Design review of a minibinder against a CarD-like protein

The target is a CarD-like/TRCF RNAP-interacting domain-containing protein, or possibly one domain of it.

Target sequence: MTKSAVPRRHLPSSPFKAPVEPPLRQFSVGDRVSHDEHGLGRVVGIEEGIAVLVDFGSVQKRILSPYTKMSAL

The site combines strand residues with neighbouring loops and a proline-rich stretch near the target's N-terminus. The binder is a helical miniprotein of 92 residues.

Starting design: SEEARIRLAKRRLLAALEQYEEERDDDAYDSAMRNVGIVFGYSWSGIIRSIEESPLSDKDKKEHVRIVKEAEEKGDEELLLKALLEFLRGIQ

In silico complex, binder last:
């Protein structure tokens, strides 16, 4: 019995292609903010391009770029 | 520049992976997945190549590659993200 040729495989599709880049949002230390999950807070630190540190009163949280759940008041 | 964009994506990825390890929030997961593609081309071969080209010891490279291949075989995104966190910590 002859050996079968290896079937041609489909290359994996790349379902992880990044979506359209979200709108740019920027914050400054001192900004009052509203976060959909954490409520009202104030920006107390900036990691440029990475994250903002926000004081929500009971807790401080590091909110990651692109800040889709947070807006300035 | 493309080098600056990739450096920023690596910093974003590490931050997201660390936050996901601590808090398991969906935003950290989404940020991690977005940046994996930028950093590694989000292909299994791109990830493996990055580990093999890194400055780590041969022992550490083999261990990271082993875990990434296990994640690929199982389709286990959680295992992948944990392996990438450990890899990035090791080269930073």
């Amino acid at each position: 019995m002859t050996k079968s040729a290896v079937p041609r495989r489909h290359l994996p599709s790349s379902p992880f292609k990044a979506p359209v880049e979200p709108p740019l949002r920027q914050f400054s230390v001192g900004d009052r903010v509203s976060h959909d999950e954490h409520g009202l807070g104030r920006v107390v630190g900036i990691e440029e391009g990475i994250a903002v540190l926000v004081d929500f009163g009971s807790v401080q949280k590091r909110i990651l770029s692109p800040y889709t759940k947070m807006s300035a008041l | 520049s493309e080098e600056a964009r990739i450096r920023l994506a690596k910093r974003r990825l590490l931050a997201a992976l660390e936050q996901y390890e601590e808090e398991r929030d969906d935003d950290a997961y989404d940020s991690a997945m977005r940046n994996v593609g930028i950093v590694f081309g989000y292909s299994w071969s791109g990830i493996i190549r990055s580990i093999e080209e890194s400055p780590l010891s041969d022992k550490d490279k083999k261990e990271h590659v082993r875990i990434v291949k296990e994640a690929e075989e199982k389709g286990d995104e959680e295992l992948l993200l944990k392996a990438l966190l450990e890899f990035l910590r090791g080269i930073q």

Nothing here is measured; all structures and binding effects are computational predictions.

At the start, the binder's first helix does most of the work. Its Leu8 rests on target Gly49, while its Arg11 and Arg12 lie against target Ile50. Binder Arg12 and Gln19 hydrogen-bond to the target backbone at Gly49 and Arg62 respectively, Gln19 also covers target Leu64, and binder Glu23 forms a salt bridge with target Lys61. Further along, binder Asp27, Arg34 and Tyr42 meet target Lys69, Pro22 and Phe16 in turn. Each design is compared with its parent, the best design up to that point.

With arginine 34 to tyrosine and tyrosine 42 to methionine, predicted binding rises. In the second helix, Arg34 touches only target Pro22, whereas Tyr34 also reaches Pro19 and Pro66; aromatic rings generally sit well against prolines. In the following loop, Met42 keeps target Phe16, extends along Lys17, Ala18 and Pro19, and makes a backbone hydrogen bond to Ser14. Binder Gln19 and Asp27 also gain hydrogen bonds to target Arg62 and His35. Either mutation could be responsible, and both are carried forward.

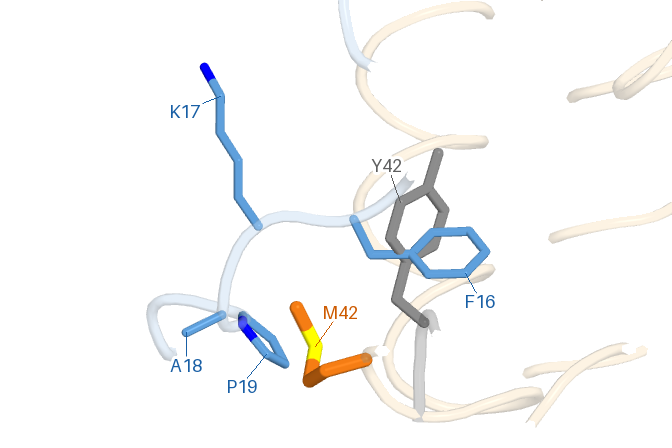
Tyrosine 42 to methionine, with the old binder laid onto the new pose, the old side chain gray, the new one orange, and target Phe16, Lys17, Ala18 and Pro19 blue. Here and below, any dashes link polar atoms that lie close in one sampled model; the text follows the consensus of the predictions, so the two can differ.

Here's my read on arginine 12 to lysine with alanine 16 to isoleucine: probably a large loss in predicted affinity. In the parent, Arg12 bonds to the backbone of target Gly49 and leans on Ser65, while binder Ala16 just grazes target Leu64. The mutant cannot be placed reliably on the target. Lysine may fail to reproduce arginine's bonding geometry, or isoleucine may crowd the helix off the strand.

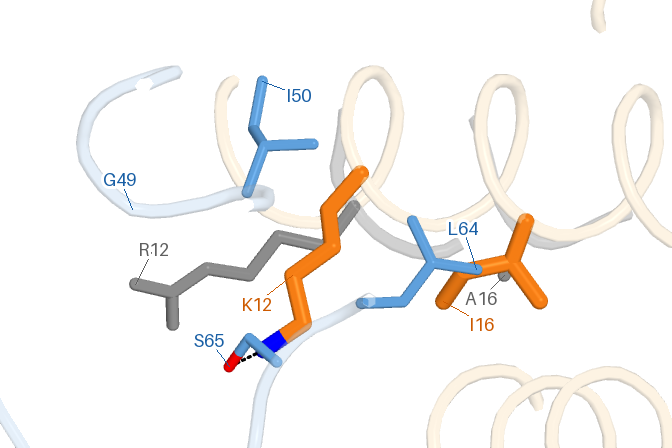
Arginine 12 to lysine and alanine 16 to isoleucine, with target Gly49, Ile50, Leu64 and Ser65.

The design with serine 43 to methionine and glycine 75 to leucine is predicted to bind less avidly than the parent. Both are loop positions: Ser43 brushes target Ser14 and Pro15, and Gly75 brushes target Arg8. Neither larger replacement finds a lasting contact. Such light contacts hardly explain the loss, though the loops may need small residues to hold their shape.

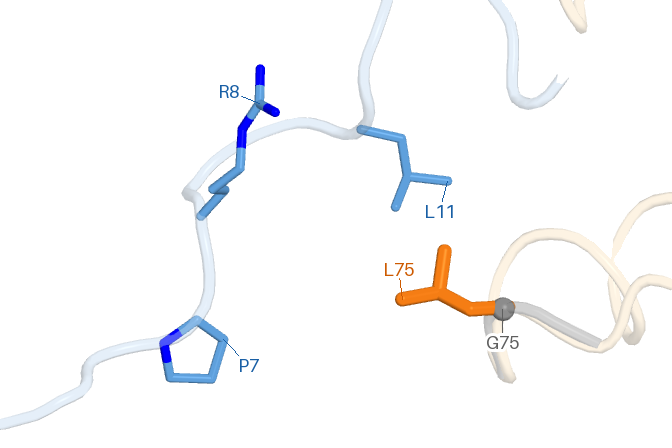
Glycine 75 to leucine, with target Pro7, Arg8 and Leu11.

Changing arginine 11 to serine and alanine 16 to isoleucine leaves a much weaker predicted binder, with no dependable bound arrangement. Serine is probably too short to replace Arg11 against target Ile50. Isoleucine at binder position 16, beside target Leu64, now appears in two large losses, which casts suspicion on it without isolating it.

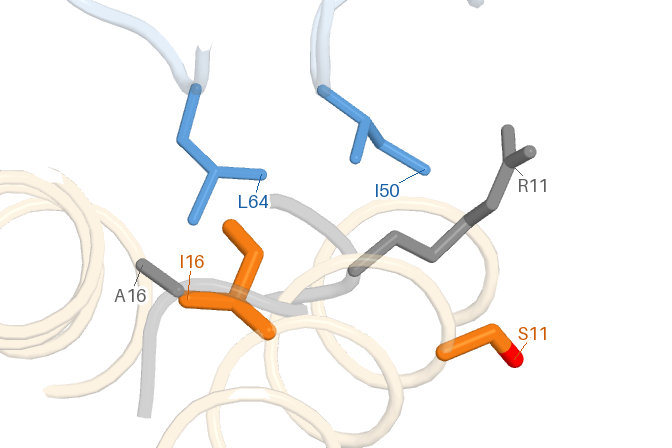
Arginine 11 to serine and alanine 16 to isoleucine, with target Ile50 and Leu64.

Given arginine 12 to leucine and glutamine 19 to aspartate, computed binding drops sharply. The parent's residues tie the first helix to the target backbone at Gly49 and Arg62, and the mutant's position is unresolved. Leucine's side chain cannot hydrogen-bond, and aspartate is shorter than glutamine and lacks its amide donor, so both ties are plausibly broken.

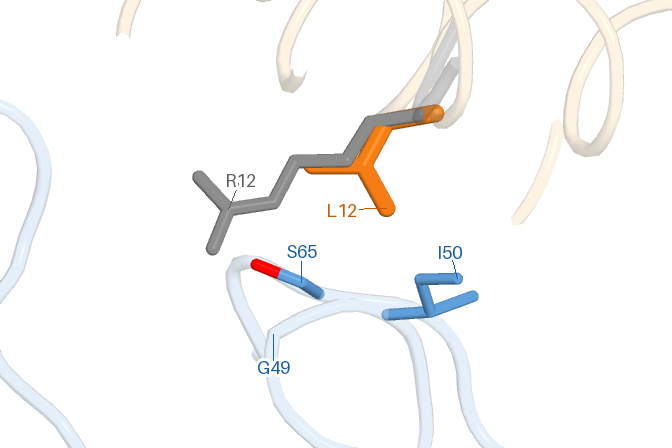
Arginine 12 to leucine, with target Gly49, Ile50 and Ser65.

My read on isoleucine 47 to valine with lysine 74 to glutamate is probably no real difference in predicted affinity. In the third helix, valine still meets target Phe16, and binder Trp44 joins it there, so the missing carbon seems dispensable. Position 74, in the fourth helix, has no lasting target contact with either charge. The parent stays.

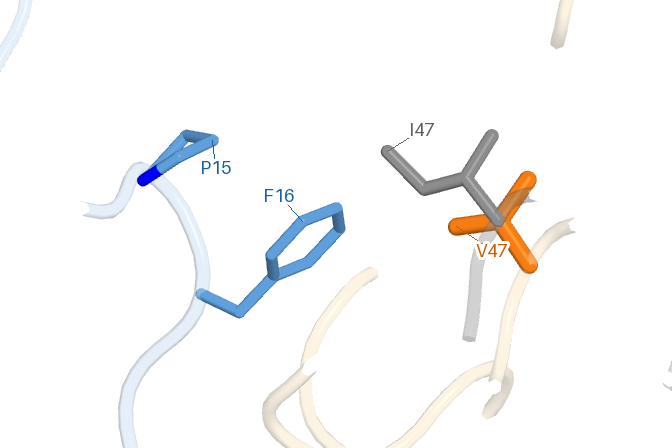
Isoleucine 47 to valine, with target Pro15 and Phe16.

The design with aspartate 76 to proline and glutamate 78 to methionine is expected to bind about as well as the parent. These positions, in a loop and the fifth helix, engage the target neither before nor after. Binder Met42 loses its contact with target Lys17 at no evident cost, and neither mutation is kept.

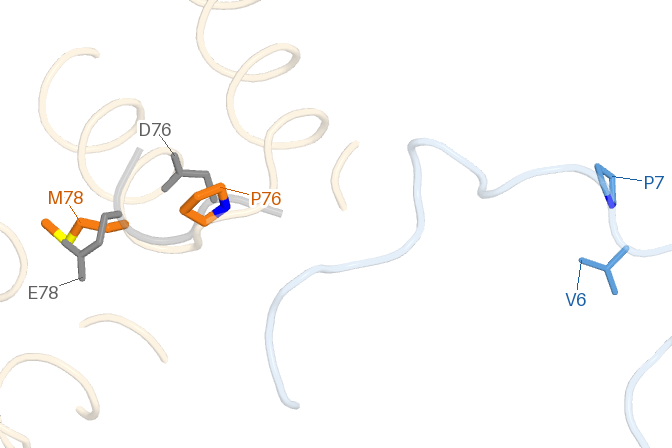
Aspartate 76 to proline and glutamate 78 to methionine, with target Val6 and Pro7.

Changing tryptophan 44 to methionine and aspartate 76 to methionine leaves an equally good binder, as modelled. The loop tryptophan lies against target Ser14 and Pro15, whereas neither methionine holds on to the target. The ring's contact therefore appears to be worth little. The parent is unchanged.

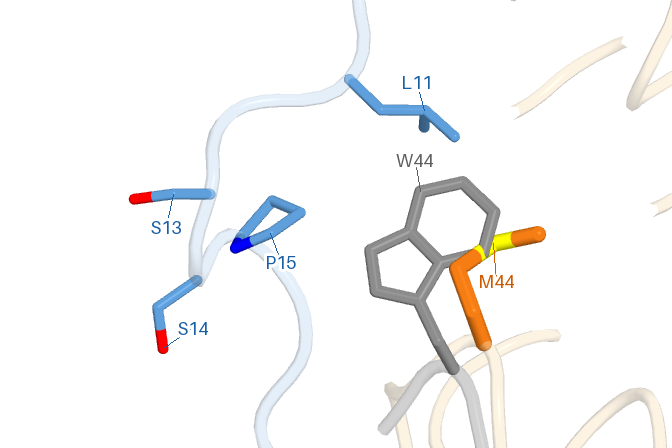
Tryptophan 44 to methionine, with target Leu11, Ser13, Ser14 and Pro15.

With aspartate 27 to methionine and serine 31 to alanine, predicted binding falls steeply. Both sit in the second helix. Met27 trades a hydrogen bond to target His35 for nonpolar contact with Ile63 and Leu64. Binder Ala31 still touches target Leu64 but lacks the hydroxyl that bonds to the Ser65 backbone. Binder Gln19 also loses a hydrogen bond to target Arg62, and binder Tyr34 leaves target Pro66. The likely lesson is that added hydrophobic contact cannot replace directional bonds here.

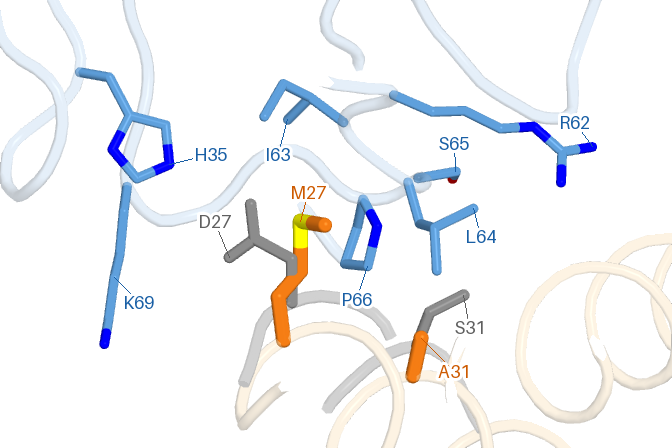
Aspartate 27 to methionine and serine 31 to alanine, with target His35, Ile63, Leu64, Ser65 and nearby residues.

For methionine 33 to arginine with methionine 42 to tyrosine, my read is a probable gain in predicted affinity. Arg33, in the second helix, reaches target Phe16, where Met33 has no regular partner. The restored Tyr42 keeps the backbone bond to target Ser14 and contact with Lys17 and Ala18, but gives up Phe16 and Pro19. Binder Ile47 and Glu77 pick up target Pro15 and Phe16 respectively. The gain may reflect this repacking of the target's N-terminal stretch, and the pair enters the new parent.

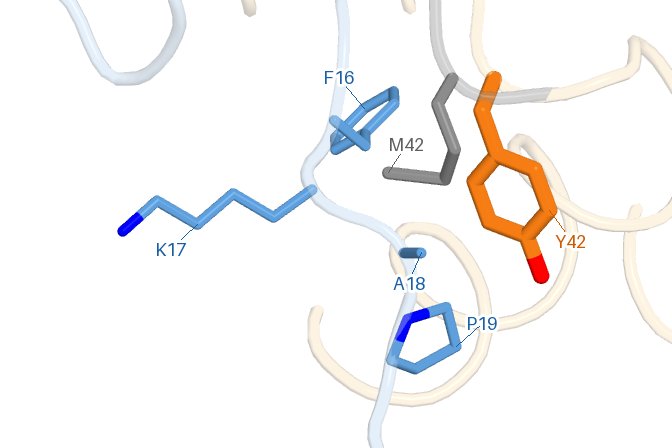
Methionine 42 to tyrosine, with target Phe16, Lys17, Ala18 and Pro19.

The design with alanine 32 to isoleucine and tryptophan 44 to aspartate is predicted to bind more avidly than the parent. Neither new residue contacts the target consistently, and Trp44's contacts with target Pro12, Ser14 and Pro15 disappear. The binder shifts: its Arg33, Val36 and Glu77 release target Phe16, while its Asp26 meets target Lys69 and its Asp30 hydrogen-bonds to target Thr68. The benefit seems indirect, perhaps a better seating of the second helix. Both mutations are carried forward.

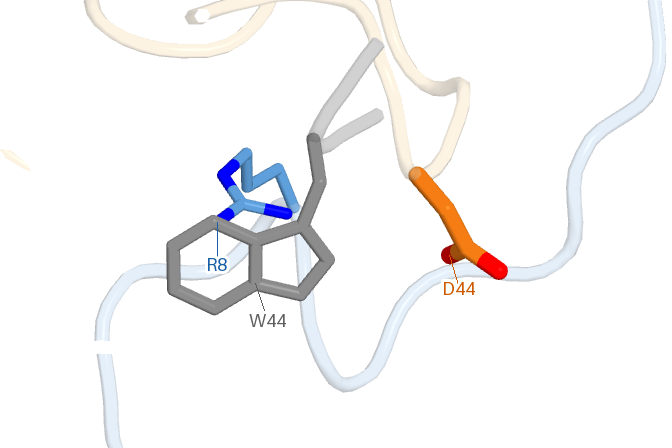
Tryptophan 44 to aspartate, with the old binder laid onto the new pose and target Arg8 shown.

Changing tyrosine 42 to phenylalanine and aspartate 76 to glutamate leaves a binder of much the same predicted strength. In this parent Tyr42 only skims target Pro19, and Phe42 settles on target Ala18, suggesting that the hydroxyl matters little. Binder position 76 again stays out of the interface. Neither mutation is adopted.

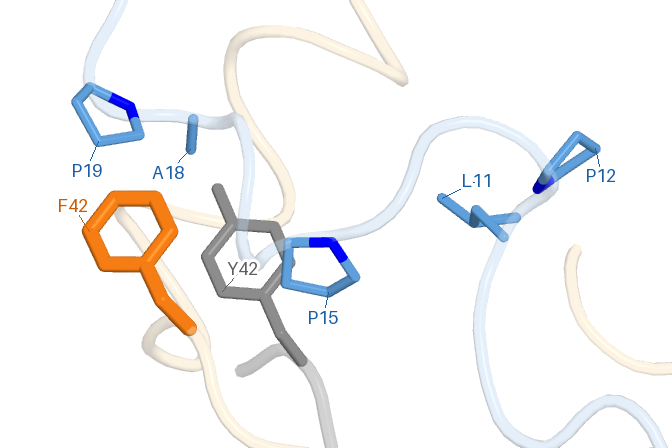
Tyrosine 42 to phenylalanine, with target Leu11, Pro12, Pro15, Ala18 and Pro19.

Given tyrosine 29 to phenylalanine and aspartate 30 to isoleucine, computed binding stays level. Neither ring at position 29 has a stable target contact. Asp30 hydrogen-bonds to target Thr68 and pairs with Lys69, while Ile30 instead lies against target Pro66 and Lys69. The binder moves, and its Asp26 takes over the salt bridge to that lysine, which may offset the loss. The parent is retained.

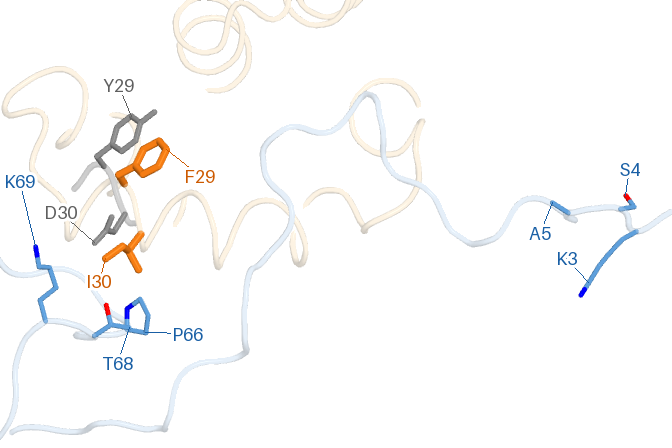
Tyrosine 29 to phenylalanine and aspartate 30 to isoleucine, with target Lys3, Ser4, Ala5, Pro66, Thr68 and Lys69.

Here's my read on arginine 12 to glutamate with tyrosine 34 to isoleucine: probably a large loss in modelled affinity. No trustworthy complex emerges. Glutamate cannot donate arginine's hydrogen bond to the backbone of target Gly49, and isoleucine removes the ring that lies on target Pro22 and Pro66. Earlier losses involving binder Arg12 make its replacement the likelier cause.

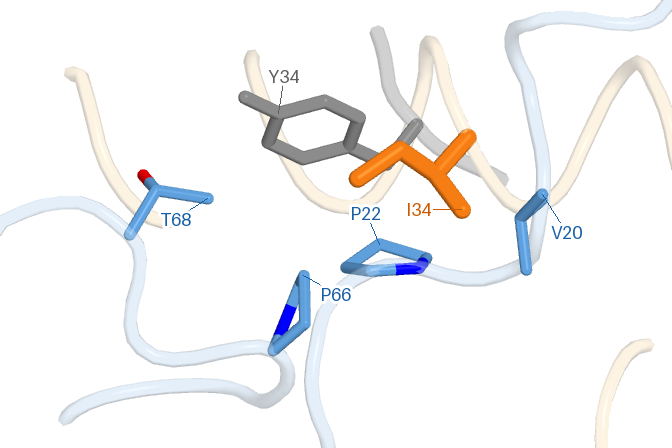
Tyrosine 34 to isoleucine, with target Val20, Pro22, Pro66 and Thr68.

The design with arginine 33 to lysine and valine 36 to isoleucine is expected to bind about as well as the parent. Neither old residue has a persistent target contact in this parent. After a shift, binder Lys33 and Tyr29 touch target Ala5, the tyrosine also bonding to its backbone, while binder Ile36 remains uninvolved. Contacts so near the target's N-terminus seem to add little, and the design is set aside.

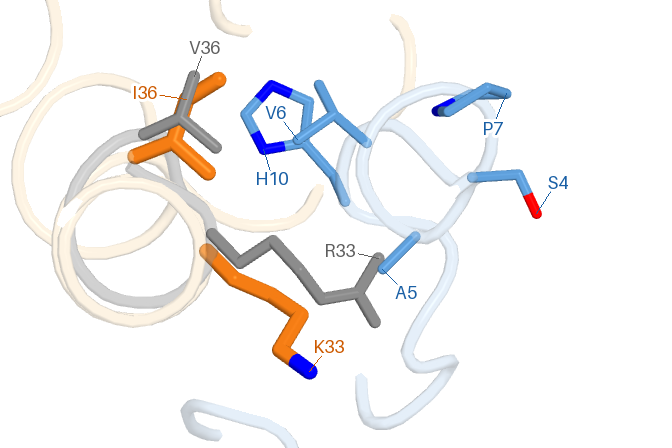
Arginine 33 to lysine and valine 36 to isoleucine, with target Ser4, Ala5, Val6, Pro7 and His10.

Changing alanine 15 to tryptophan and glutamine 19 to tryptophan leaves a far weaker predicted binder. In the parent, Ala15 sits just within reach of target Ile50, Arg62 and Leu64, and binder Gln19 bonds to that arginine while lying against both it and the leucine. The mutant has no well-defined placement. Two bulky rings probably do not fit between helix and strands, and the glutamine's amide is gone as well.

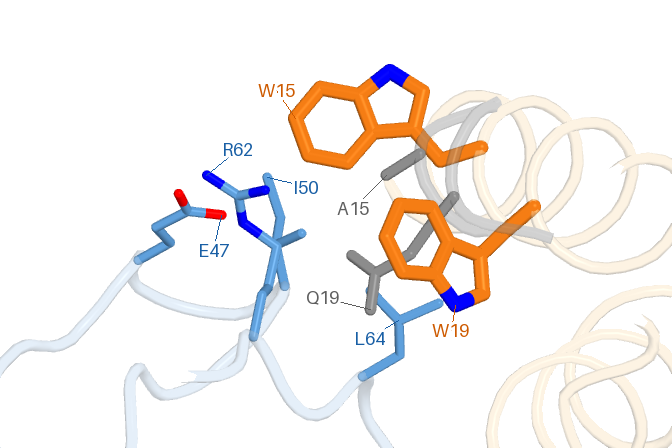
Alanine 15 to tryptophan and glutamine 19 to tryptophan, with target Glu47, Ile50, Arg62 and Leu64.

With leucine 8 to phenylalanine and aspartate 27 to glutamate, predicted binding drops heavily. Leu8 makes only glancing contact with target Gly49 and Ile50, while binder Asp27 bonds to target His35 and rests on Ile63. The new complex is too uncertain to show contacts. Glutamate keeps the charge, but its extra carbon may misplace the carboxylate; alternatively, phenylalanine may be too large for its spot.

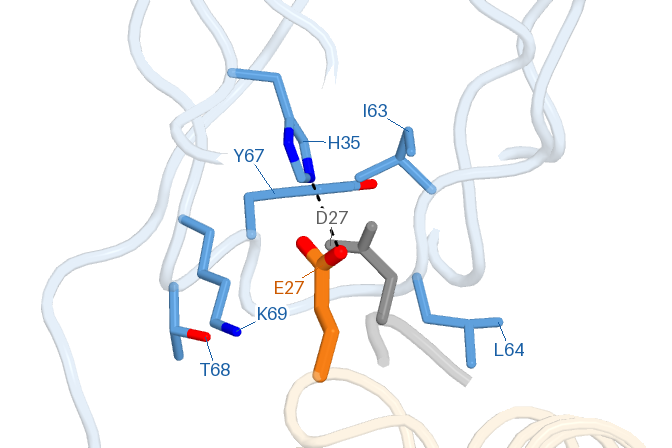
Aspartate 27 to glutamate, with target His35, Ile63, Leu64, Tyr67, Thr68 and Lys69.

My read on aspartate 26 to glutamate with glutamate 72 to lysine is probably no real change in computed affinity. Asp26 pairs with target Lys3 and touches Lys69, but also sits near the like-charged Glu37. After a shift, binder Glu26 keeps only the Lys69 contact, so a lost attraction and a relieved repulsion may cancel. Binder position 72, in the fourth helix, remains outside the interface. The parent stands.

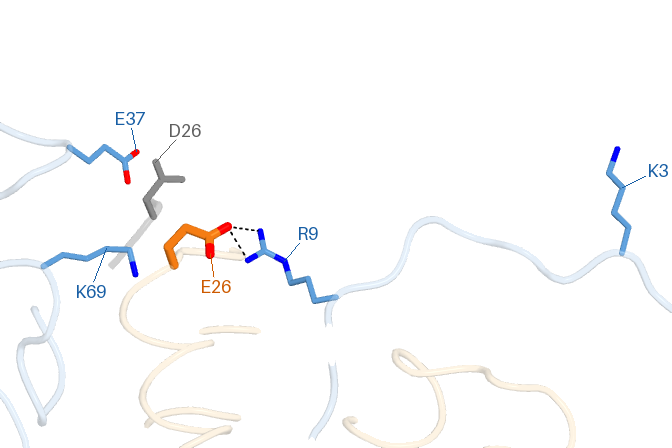
Aspartate 26 to glutamate, with target Lys3, Arg9, Glu37 and Lys69.

The design with arginine 33 to methionine and tyrosine 34 to alanine is predicted to bind about as avidly as the parent. The binder repositions, its Met33 finds target Leu11, and its Ala34 keeps target Pro66 but loses Pro22. Either the tyrosine ring is dispensable by this stage or the methionine compensates for it. Neither mutation is kept.

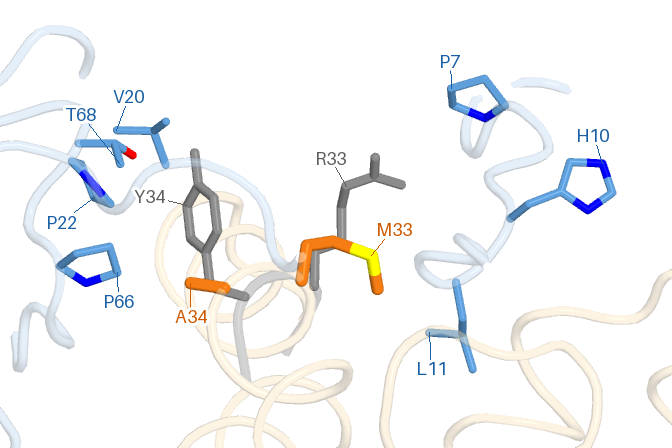
Arginine 33 to methionine and tyrosine 34 to alanine, with target Leu11, Pro22, Pro66 and nearby residues.

The best design overall carries alanine 32 to isoleucine, methionine 33 to arginine, arginine 34 to tyrosine and tryptophan 44 to aspartate, with position 42 back at its original tyrosine. It is predicted to bind far better than the starting design, and its interface is modelled with confidence.

Final design: SEEARIRLAKRRLLAALEQYEEERDDDAYDSIRYNVGIVFGYSDSGIIRSIEESPLSDKDKKEHVRIVKEAEEKGDEELLLKALLEFLRGIQ

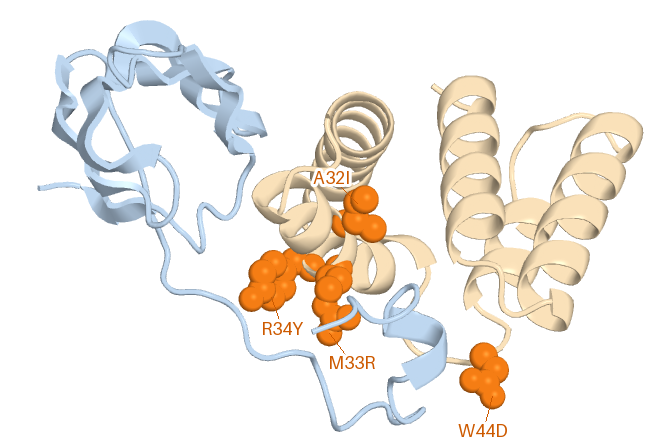
The whole final complex, with the target pale blue, the binder pale orange and the side chains that differ from the start as orange spheres.

The predictions favor a binder whose first two helices make well-placed hydrogen bonds to the target's strands and adjoining loops. On the first helix, that means Arg12 for the backbone of target Gly49 and Gln19 for target Arg62, supported by the long side chain of Arg11 on target Ile50 and an acid at position 23 for target Lys61. On the second, it means a short acid, Asp27, for target His35 and a small hydroxyl, Ser31, for the backbone of target Ser65. Because the mutations come in pairs, these individual assignments are inferences.

There is more freedom nearby. Acids at binder positions 26 and 30 suit the region around target Lys69, and tyrosine at 34 suits target Pro22 and Pro66, but each is replaced in some design without a predicted cost. Extra contacts with the target's N-terminal stretch bring no consistent benefit. The predictions argue against adding bulk at binder positions 8, 15 and 16, enlarging loop residues 43 and 75 together, and exchanging the central hydrogen-bonding side chains for hydrophobic ones.